# Sequence changes in a nanobody designed against a bacterial HEPN protein

The target is a bacterial HEPN AbiU2-like domain-containing protein.

Target sequence: MDMDFSTKEAVEKYLPLMHELAIRIELVAQAFDGRLNLSPPYAREYAYFQFRRICELIALGCLQLHGDLPDAQTKTSRKEWNAEKIMKLLHRNHPHSFPQSSVRIKTADGWNIQGNSKPNALTLNEFKTLYAECSHVLHRGTISTVESSRDFTQSDYQKAVDWQSKIVDLMNEHLILRSNGRGMYMISMRTESGYPECSIVDIVNPGGLQVQTINLYVGDNIIHSYVANNKL

Starting nanobody, numbered sequentially along the chain: EVQLLESGGGLVQPGGSLRLSCAASGRYFSAFYMAWFRQAPGKERELVSEISVLDLTYYADSVKGRFTISRDNSKNTLYLQMNSLKPEDTAVYYCNAVLNINGGAEHYWGQGTLVTVSS

Modelled complex:
């Protein structure tokens, strides 16, 4: 349907989104380990701000990689910012459009790839719940809402930590299936370069696989500043 | 509550290898910033290596190129692969996890595992 769609160009637009996503995941970790010097209510709010951005990055990334779907190239879809609406649009034409956690298992001959590899990985249903919860947590509300609000609890904070673990389990290593058996994308958020990498796996007749690997580079091409681990 | 249990220590000759493991309890493992520390007799505890939630690693200069930290979130386990061991690597090795579960930054420690490198 999309006569000018290129998997390479889609991945080149996906990788900067994944680089930003990795930075935001690490910033949440810094909020949770005390390096940002935020008290627990504010560390939690900070995490939910990042979770909203992370959900948006996931959805926009999927829109880029699934740009060969009929609904993905319309003016309406290109202007859509709501992460849940984006994923609903993609799911309509491709039920397996959401990322799957993956693992690479070293063998004598190379690597085996397993999708849906981590049972704690964020699911599409949990993604929708999280995205809605981000709006609820970040909204200050009316005076009536403020006056009736319950106190912050330790379990509210622990829920945010749980969301972080699910996001990490989903995204650190993941794959995205292409529609109609065309192949998949395989993503690692950290490589030896310190930047994300995506491999395009195409299914080629007769029964072969063709793999093209694309990396984010620092050099003549303008690249995002890499935020190093601001640890301890 | 998070509990950490180290294993894999032992006696090894110089130039040998050991792999340490740290099994963690709890469902928050993927959210932890994790590290290995060591303490030689009569010395202060020192950082050996650390790993972020997305596997960004750091190594003390004394172990760079010889030690490799890794984690397997599906097994709730942190690892330290130690190669080309030297007598100065002799120490009790401790697993450490940092996470603010209860409203303050908390360090969780294992009991330690002894590594002895001698002829």
């Amino acid at each position: 349907m999309d006569m000018d769609f290129s998997t390479k160009e889609a991945v080149e637009k996906y990788l900067p989104l994944m680089h930003e996503l990795a930075i935001r995941i690490e910033l949440v970790a810094q909020a949770f380990d005390g390096r940002l010097n935020l008290s627990p209510p504010y560390a939690r709010e900070y995490a939910y701000f990042q979770f909203r951005r992370i959900c948006e990055l996931i959805a926009l990334g999927c829109l880029q990689l699934h740009g060969d779907l009929p609904d993905a190239q319309t003016k309406t879809s290109r202007k859509e910012w709501n992460a849940e609406k984006i994923m609903k649009l993609l799911h309509r034409n491709h039920p397996h459009s959401f990322p799957q956690s993956s693992v690479r298992i070293k063998t004598a001959d190379g690597w085996n790839i397993q999708g849906n590899s981590k049972p704690n990985a964020l699911t599409l249903n949990e993604f929708k719940t999280l995205y809605a919860e981000c709006s609820h947590v970040l909204h200050r509300g009316t005076i009536s809402t403020v006056e009736s609000s319950r106190d912050f609890t330790q379990s509210d904070y622990q829920k945010a930590v749980d969301w972080q673990s699910k996001i990490v389990d989903l995204m650190n290593e993941h794959l995205i299936l292409r529609s109609n058996g065309r192949g998949m994308y395989m993503i690692s958020m950290r490589t030896e370069s310190g930047y994300p990498e995506c491999s395009i796996v195409d299914i080629v007749n007769p029964g072969g696989l063709q793999v093209q690997t694309i990396n984010l580079y620092v050099g003549d091409n303008i690249i995002h500043s890499y935020v190093a681990n601001n640890k301890l | 509550e998070v509990q950490l249990l180290e294993s894999g220590g032992g006696l090894v000759q110089p130039g040998g290898s050991l792999r340490l493991s740290c099994a963690a309890s709890g469902r928050y493992f993927s959210a932890f910033y994790m590290a290995w520390f060591r303490q030689a007799p009569g010395k202060e505890r020192e950082l050996v290596s650390e790993i972020s939630v997305l596997d960004l690693t750091y190594y003390a200069d004394s172990v760079k190129g010889r030690f490799t930290i890794s984690r397997d979130n599906s097994k709730n386990t942190l690892y330290l692969q130690m190669n080309s061991l030297k007598p100065e690597d002799t120490a009790v090795y401790y697993c450490n996890a940092v996470l603010n579960i209860n409203g303050g930054a908390e360090h969780y420690w294992g009991q330690g595992t002894l590594v002895t490198v001698s002829s």

Every structure and verdict here comes from prediction rather than measurement.

## 1. Candidate V53H+L54K+N102H

The predicted verdict on V53H+L54K+N102H is that it strongly destabilizes binding. In the starting nanobody, V53 of CDR2 rests against target A29 and V168, while L54 lies among target A22, I25, E26 and N172. In CDR3, N102 hydrogen-bonds to target Q154. The candidate cannot be placed reliably, so its contacts are unknown, but histidine and charged lysine plausibly suit the largely nonpolar helical patch poorly. The starting sequence remains the working design.

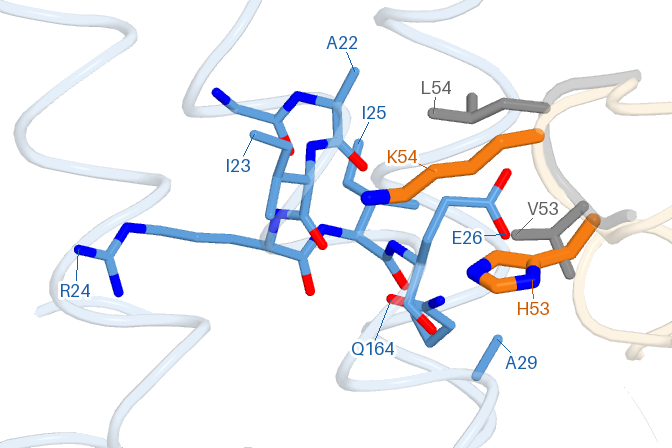
L54K and V53H are laid onto the earlier pose near target A22, I25, E26 and A29, with old side chains gray, new ones orange and target residues blue. These views use one predicted model apiece and draw its polar contacts as dashes; only those that persist from model to model count as bonds in the text.

## 2. Candidate Y28T+D55G+I101P

The set Y28T+D55G+I101P roughly matches the working design in predicted binding. In CDR1, T28 keeps the tyrosine's contacts with target V161 and D162 and exchanges Q158 for S165. Binder G55 gives up a hydrogen bond to target N172, and P101 meets target Q154 and Y157 instead of Q158. Binder A31 also gains target Q164. None of the replaced side chains appears essential, although gains may offset losses. These mutations are not kept.

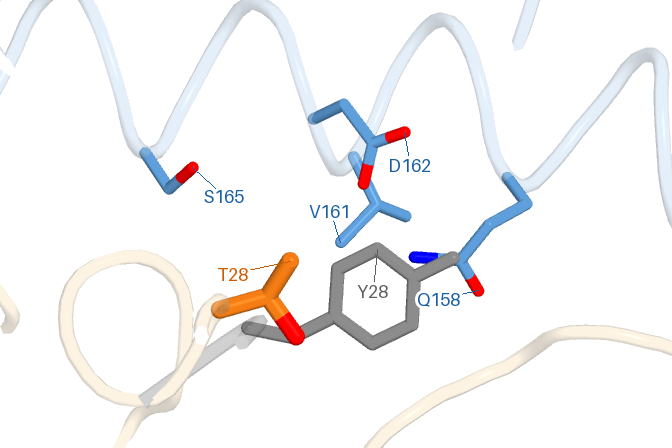
Y28T is shown with target Q158, V161, D162 and S165.

## 3. Candidate S30T+N102L+A105H

For S30T+N102L+A105H, predicted affinity declines sharply. Binder S30 originally sits against target S165 and V168 and hydrogen-bonds to D169, N102 bonds to target Q154, and A105 only grazes target D33. No dependable arrangement emerges for the candidate. Leucine cannot form the side-chain hydrogen bond of asparagine, and threonine's extra methyl group may crowd the helix, but the causes cannot be separated. The working design stands.

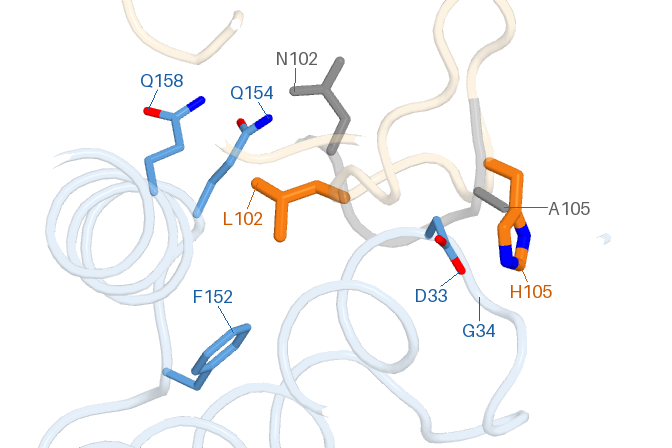
N102L and A105H are overlaid on the earlier pose beside target D33, G34 and Q154.

## 4. Candidate Y28I+F29I+N102E

Introducing Y28I+F29I+N102E raises predicted affinity. The nanobody shifts on the target, and its residue 28 leaves target Q158, V161 and D162 for Q154 and Y157. Binder I29 brushes target Q158, where phenylalanine had no consistent partner, while E102 loses the bond to target Q154 and just reaches P40.

Elsewhere, binder F32 gains contact with target A29, F32 and V161. This nonpolar packing may outweigh the loss of binder R27's salt bridge to target D162 and of S30's packing on target S165 and V168. No single mutation can be credited, and all three enter the working design.

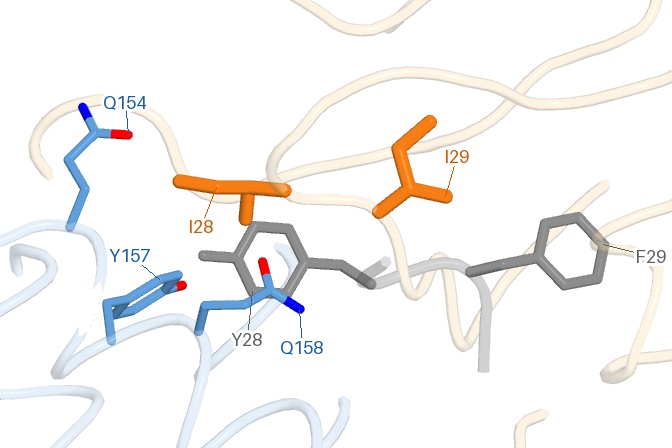
Y28I and F29I appear near target Q154, Y157 and Q158, with the old binder laid onto the new pose.

## 5. Candidate V53Y+L99V

In the modelled complex, V53Y+L99V is a strongly affinity-reducing change. Binder V53 is by now surrounded by target I25, E26, A29 and V168, whereas L99 only skims target F32 and D33. The candidate's placement is uncertain, but a reasonable inference is that tyrosine is too large for the space valine occupies. Both mutations are discarded.

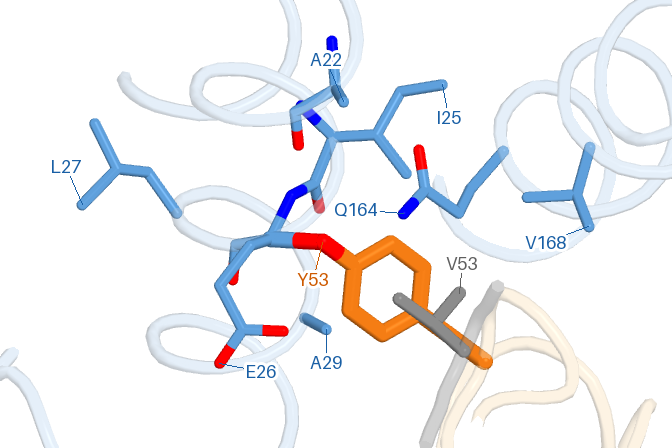
V53Y is shown among target I25, E26, A29 and V168.

## 6. Candidate V53I+L56S+L99D+A105D

Following V53I+L56S+L99D+A105D, the nanobody is expected to bind far more weakly. Besides the enclosed V53, the mutations replace L56, which grazes target T191, and L99 and A105, which lie along target F32, D33 and G34. The new contacts cannot be assigned. Isoleucine again enlarges residue 53, and the two aspartates could be repelled by target D33. The working design is unchanged.

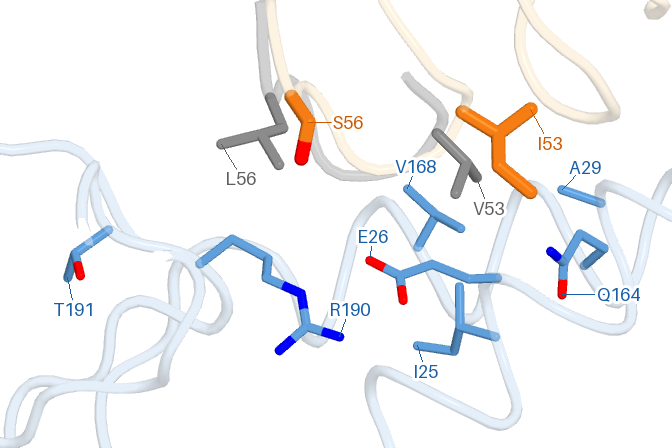
V53I and L56S are superimposed on the earlier pose with target E26, A29, V168, R190 and T191.

## 7. Candidate L54I+G104E

The computed verdict on L54I+G104E is severe destabilization of binding. Binder L54 fits against target A22, I25, E26, N172 and R190, and G104 lightly touches target G34. Without a trustworthy structure for the candidate, explanations are tentative. Isoleucine branches closer to the backbone than leucine and may fit poorly, while glutamate removes glycine's flexibility and adds charge near the target loop. Neither is retained.

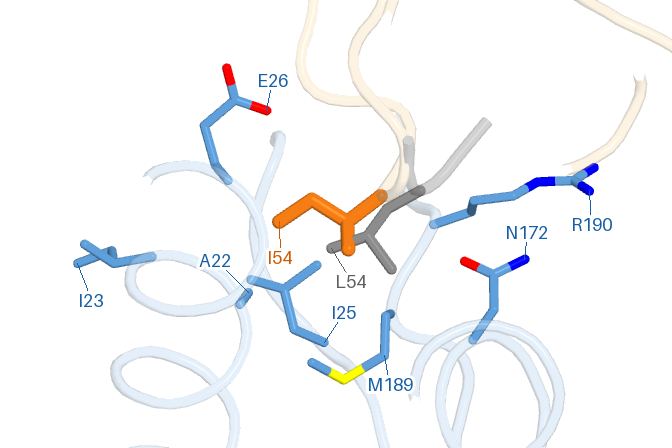
L54I is shown with target A22, I25, E26, N172 and R190.

## 8. Candidate Y33T+N100L

The pair Y33T+N100L outperforms the working design in predicted binding. Binder T33 hydrogen-bonds to target R35, which the tyrosine scarcely reached. Binder L100 loses the asparagine's bonds to the backbone of target A31 and L38 but keeps the backbone-to-backbone bond with target F32. It adds packing against target P40 and a bond from its own backbone to target Y157, suggesting that a nonpolar side chain suits this site.

Binder R27 also gains a bond to target Q158 and binder A31 settles against target Q164 and S165, while binder I28 and F32 lose some packing. Both mutations are carried forward, their separate contributions unresolved.

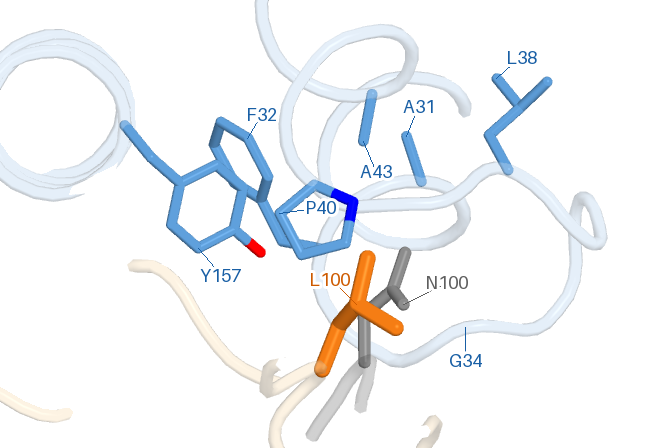
N100L is shown among target A31, F32, G34, L38, P40 and Y157.

## 9. Candidate S52T+L54F+I101N

With S52T+L54F+I101N, computed affinity falls steeply. Binder T52 preserves serine's hydrogen bond to target E26, and residue 101 stays in marginal contact with target P40. Binder F54 reaches additional nonpolar target residues, L21, V168, M171 and M189, but loses leucine's packing and backbone hydrogen bond with E26. The ring may displace the loop from that anchor, so wider contact need not mean a better fit. The candidate is set aside.

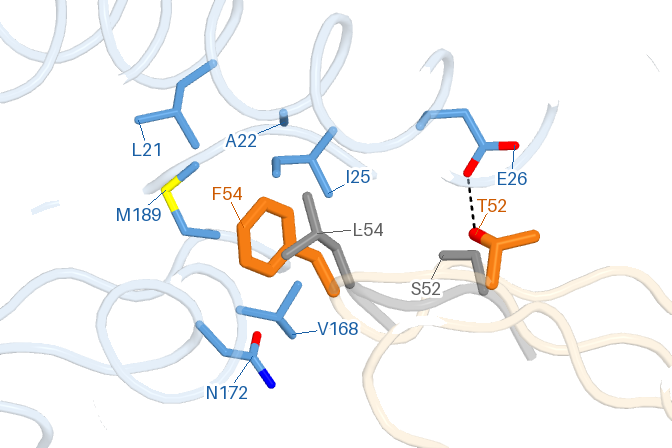
L54F and S52T appear with target L21, I25, E26, V168 and M189.

## 10. Candidate L54A+D55L+L56E+L99F

Making L54A+D55L+L56E+L99F greatly lowers predicted affinity. In the working design, L54 fills its helical site, D55 bonds to target N172, and L56 and L99 brush target E26 and F32, respectively. The candidate finds no convincing binding position. Alanine would remove most of the packing at 54, and E56 could bring a like charge close to target E26. None of the four is kept.

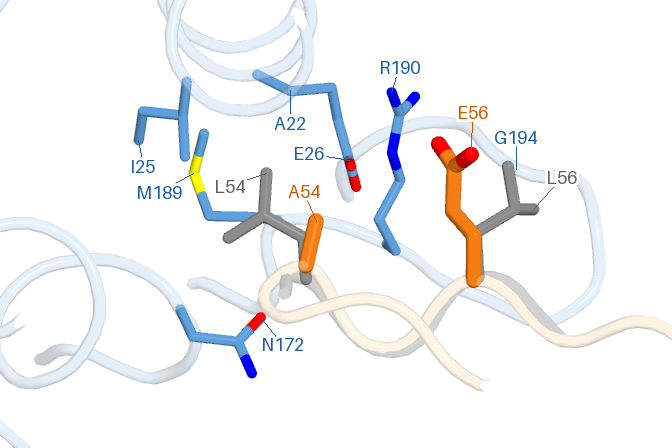
L54A and L56E are laid onto the earlier pose near target A22, I25, E26, N172 and R190.

## 11. Candidate S30Y+L54Y+D55Y

For the modelled complex, S30Y+L54Y+D55Y amounts to a large reduction in affinity. Binder S30 lies lightly against target N120, S165, V168 and D169, while L54 and D55 both engage target N172. Where the tyrosines would sit is unresolved, but three large rings probably crowd these helices, consistent with the result for F54. The working design stays as it is.

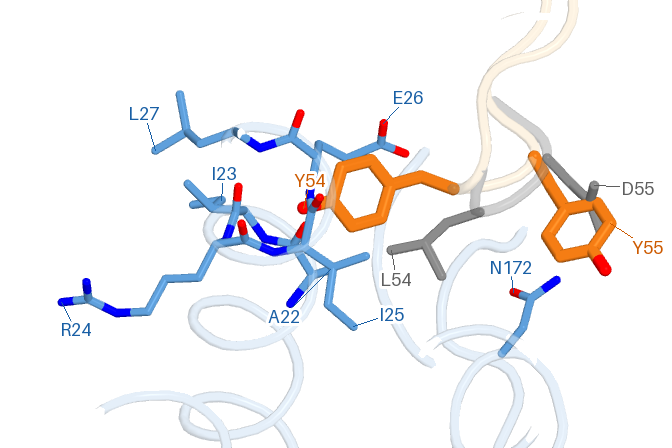
L54Y and D55Y are overlaid on the earlier pose with target A22, I25, E26 and N172.

## 12. Candidate A31L+F32Y+E102T

After A31L+F32Y+E102T, the nanobody is predicted to bind much more weakly. Binder L31 keeps contact with target S165 but trades Q164 for V161. Binder Y32 only grazes target F32 and V161, against which phenylalanine packed, and residue 102 remains peripheral. The larger L31 or the added hydroxyl may disturb CDR1. However, binder E50 gains a salt bridge to target R35 and L100 gains packing on target Y157, so the contacts do not readily explain so large a decline. The mutations are dropped.

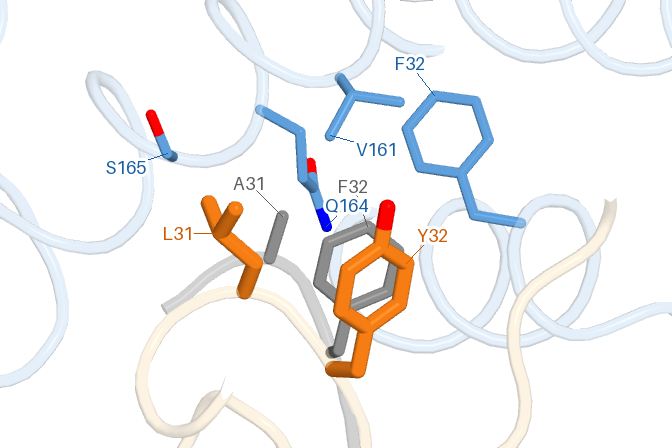
A31L and F32Y are shown against target F32, V161, Q164 and S165.

## 13. Candidate S30E+L56N+I101Y+A105K

The change S30E+L56N+I101Y+A105K is predicted to be highly destabilizing for binding. All four original residues touch the target only lightly, so lost contacts explain little, and the candidate yields no reliable geometry. One possibility is that glutamate at binder position 30 is both too long and repelled by nearby target D169. The working design is retained.

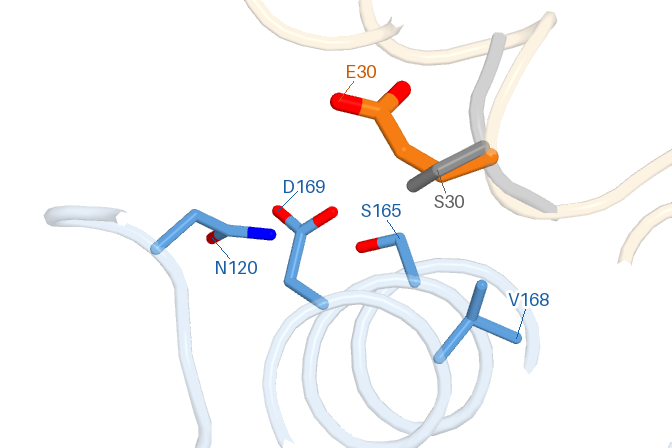
S30E is placed on the earlier pose beside target N120, S165, V168 and D169.

## 14. Candidate F32L+D55G+L56I+A105L

The set F32L+D55G+L56I+A105L surpasses the working design in predicted binding. Binder I56 packs against target E26 and R190, whereas leucine merely brushed E26. Binder G55 loses the bond to target N172, though its flexibility may help its neighbor settle. Binder L32 no longer contacts the target consistently, and L105, like alanine, only skims target D33 and G34.

Binder R27 exchanges its bond to target Q158 for the earlier salt bridge with D162, while I28 and S30 gain packing on target V161 and V168, respectively. These gains seem to outweigh the losses, which include binder T33's bond to target R35 and L100's packing on target D33. All four mutations are adopted together.

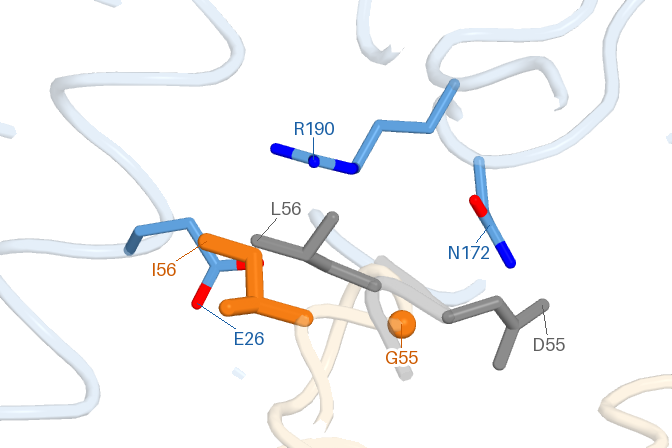
L56I and D55G are shown with target E26, N172 and R190.

## The resulting design and what the target favors

Candidate 14 is the best design overall, with predicted binding far better than that of the start. It carries Y28I+F29I+F32L+Y33T+D55G+L56I+N100L+N102E+A105L.

Final sequence: EVQLLESGGGLVQPGGSLRLSCAASGRIISALTMAWFRQAPGKERELVSEISVLGITYYADSVKGRFTISRDNSKNTLYLQMNSLKPEDTAVYYCNAVLLIEGGLEHYWGQGTLVTVSS

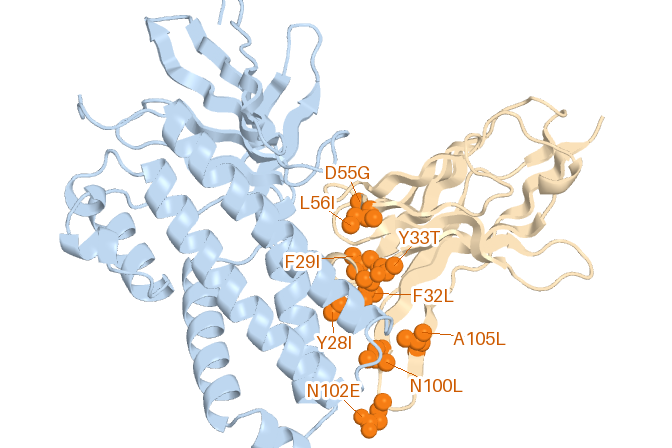
The whole final complex shows the target in pale blue, the binder in pale orange and the side chains that differ from the start as orange spheres.

The predictions favor a closely fitted, largely aliphatic CDR2. Binder V53 covers target A29 and V168, L54 occupies the site around target A22, I25 and N172, and I56 lies against target E26 and R190. Binder S52 and the backbone of L54 hydrogen-bond to target E26, and position 55 can do without a side chain.

In CDR3, they favor leucine at 100, beside target F32, G34 and P40, with its backbone bonded to target F32 and Y157. Binder V98 and L99 add packing on target D33 and V161. In CDR1, they favor small residues at 30 and 31 against the target helix bearing S165, isoleucine at 28 on target V161, and a small polar residue at 33, which finally bonds to target D33. Binder R27 and E50 supply salt bridges to target D162 and R35, although E50 also lies near the like-charged D33.

The predictions argue against enlarging binder residues 30, 31 or 53, replacing L54 or L99, and adding acidic side chains beside target E26, D33 or D169. Each of these changes appears only alongside other mutations, so the warnings are firmest where poor outcomes recur, above all at positions 53 and 54.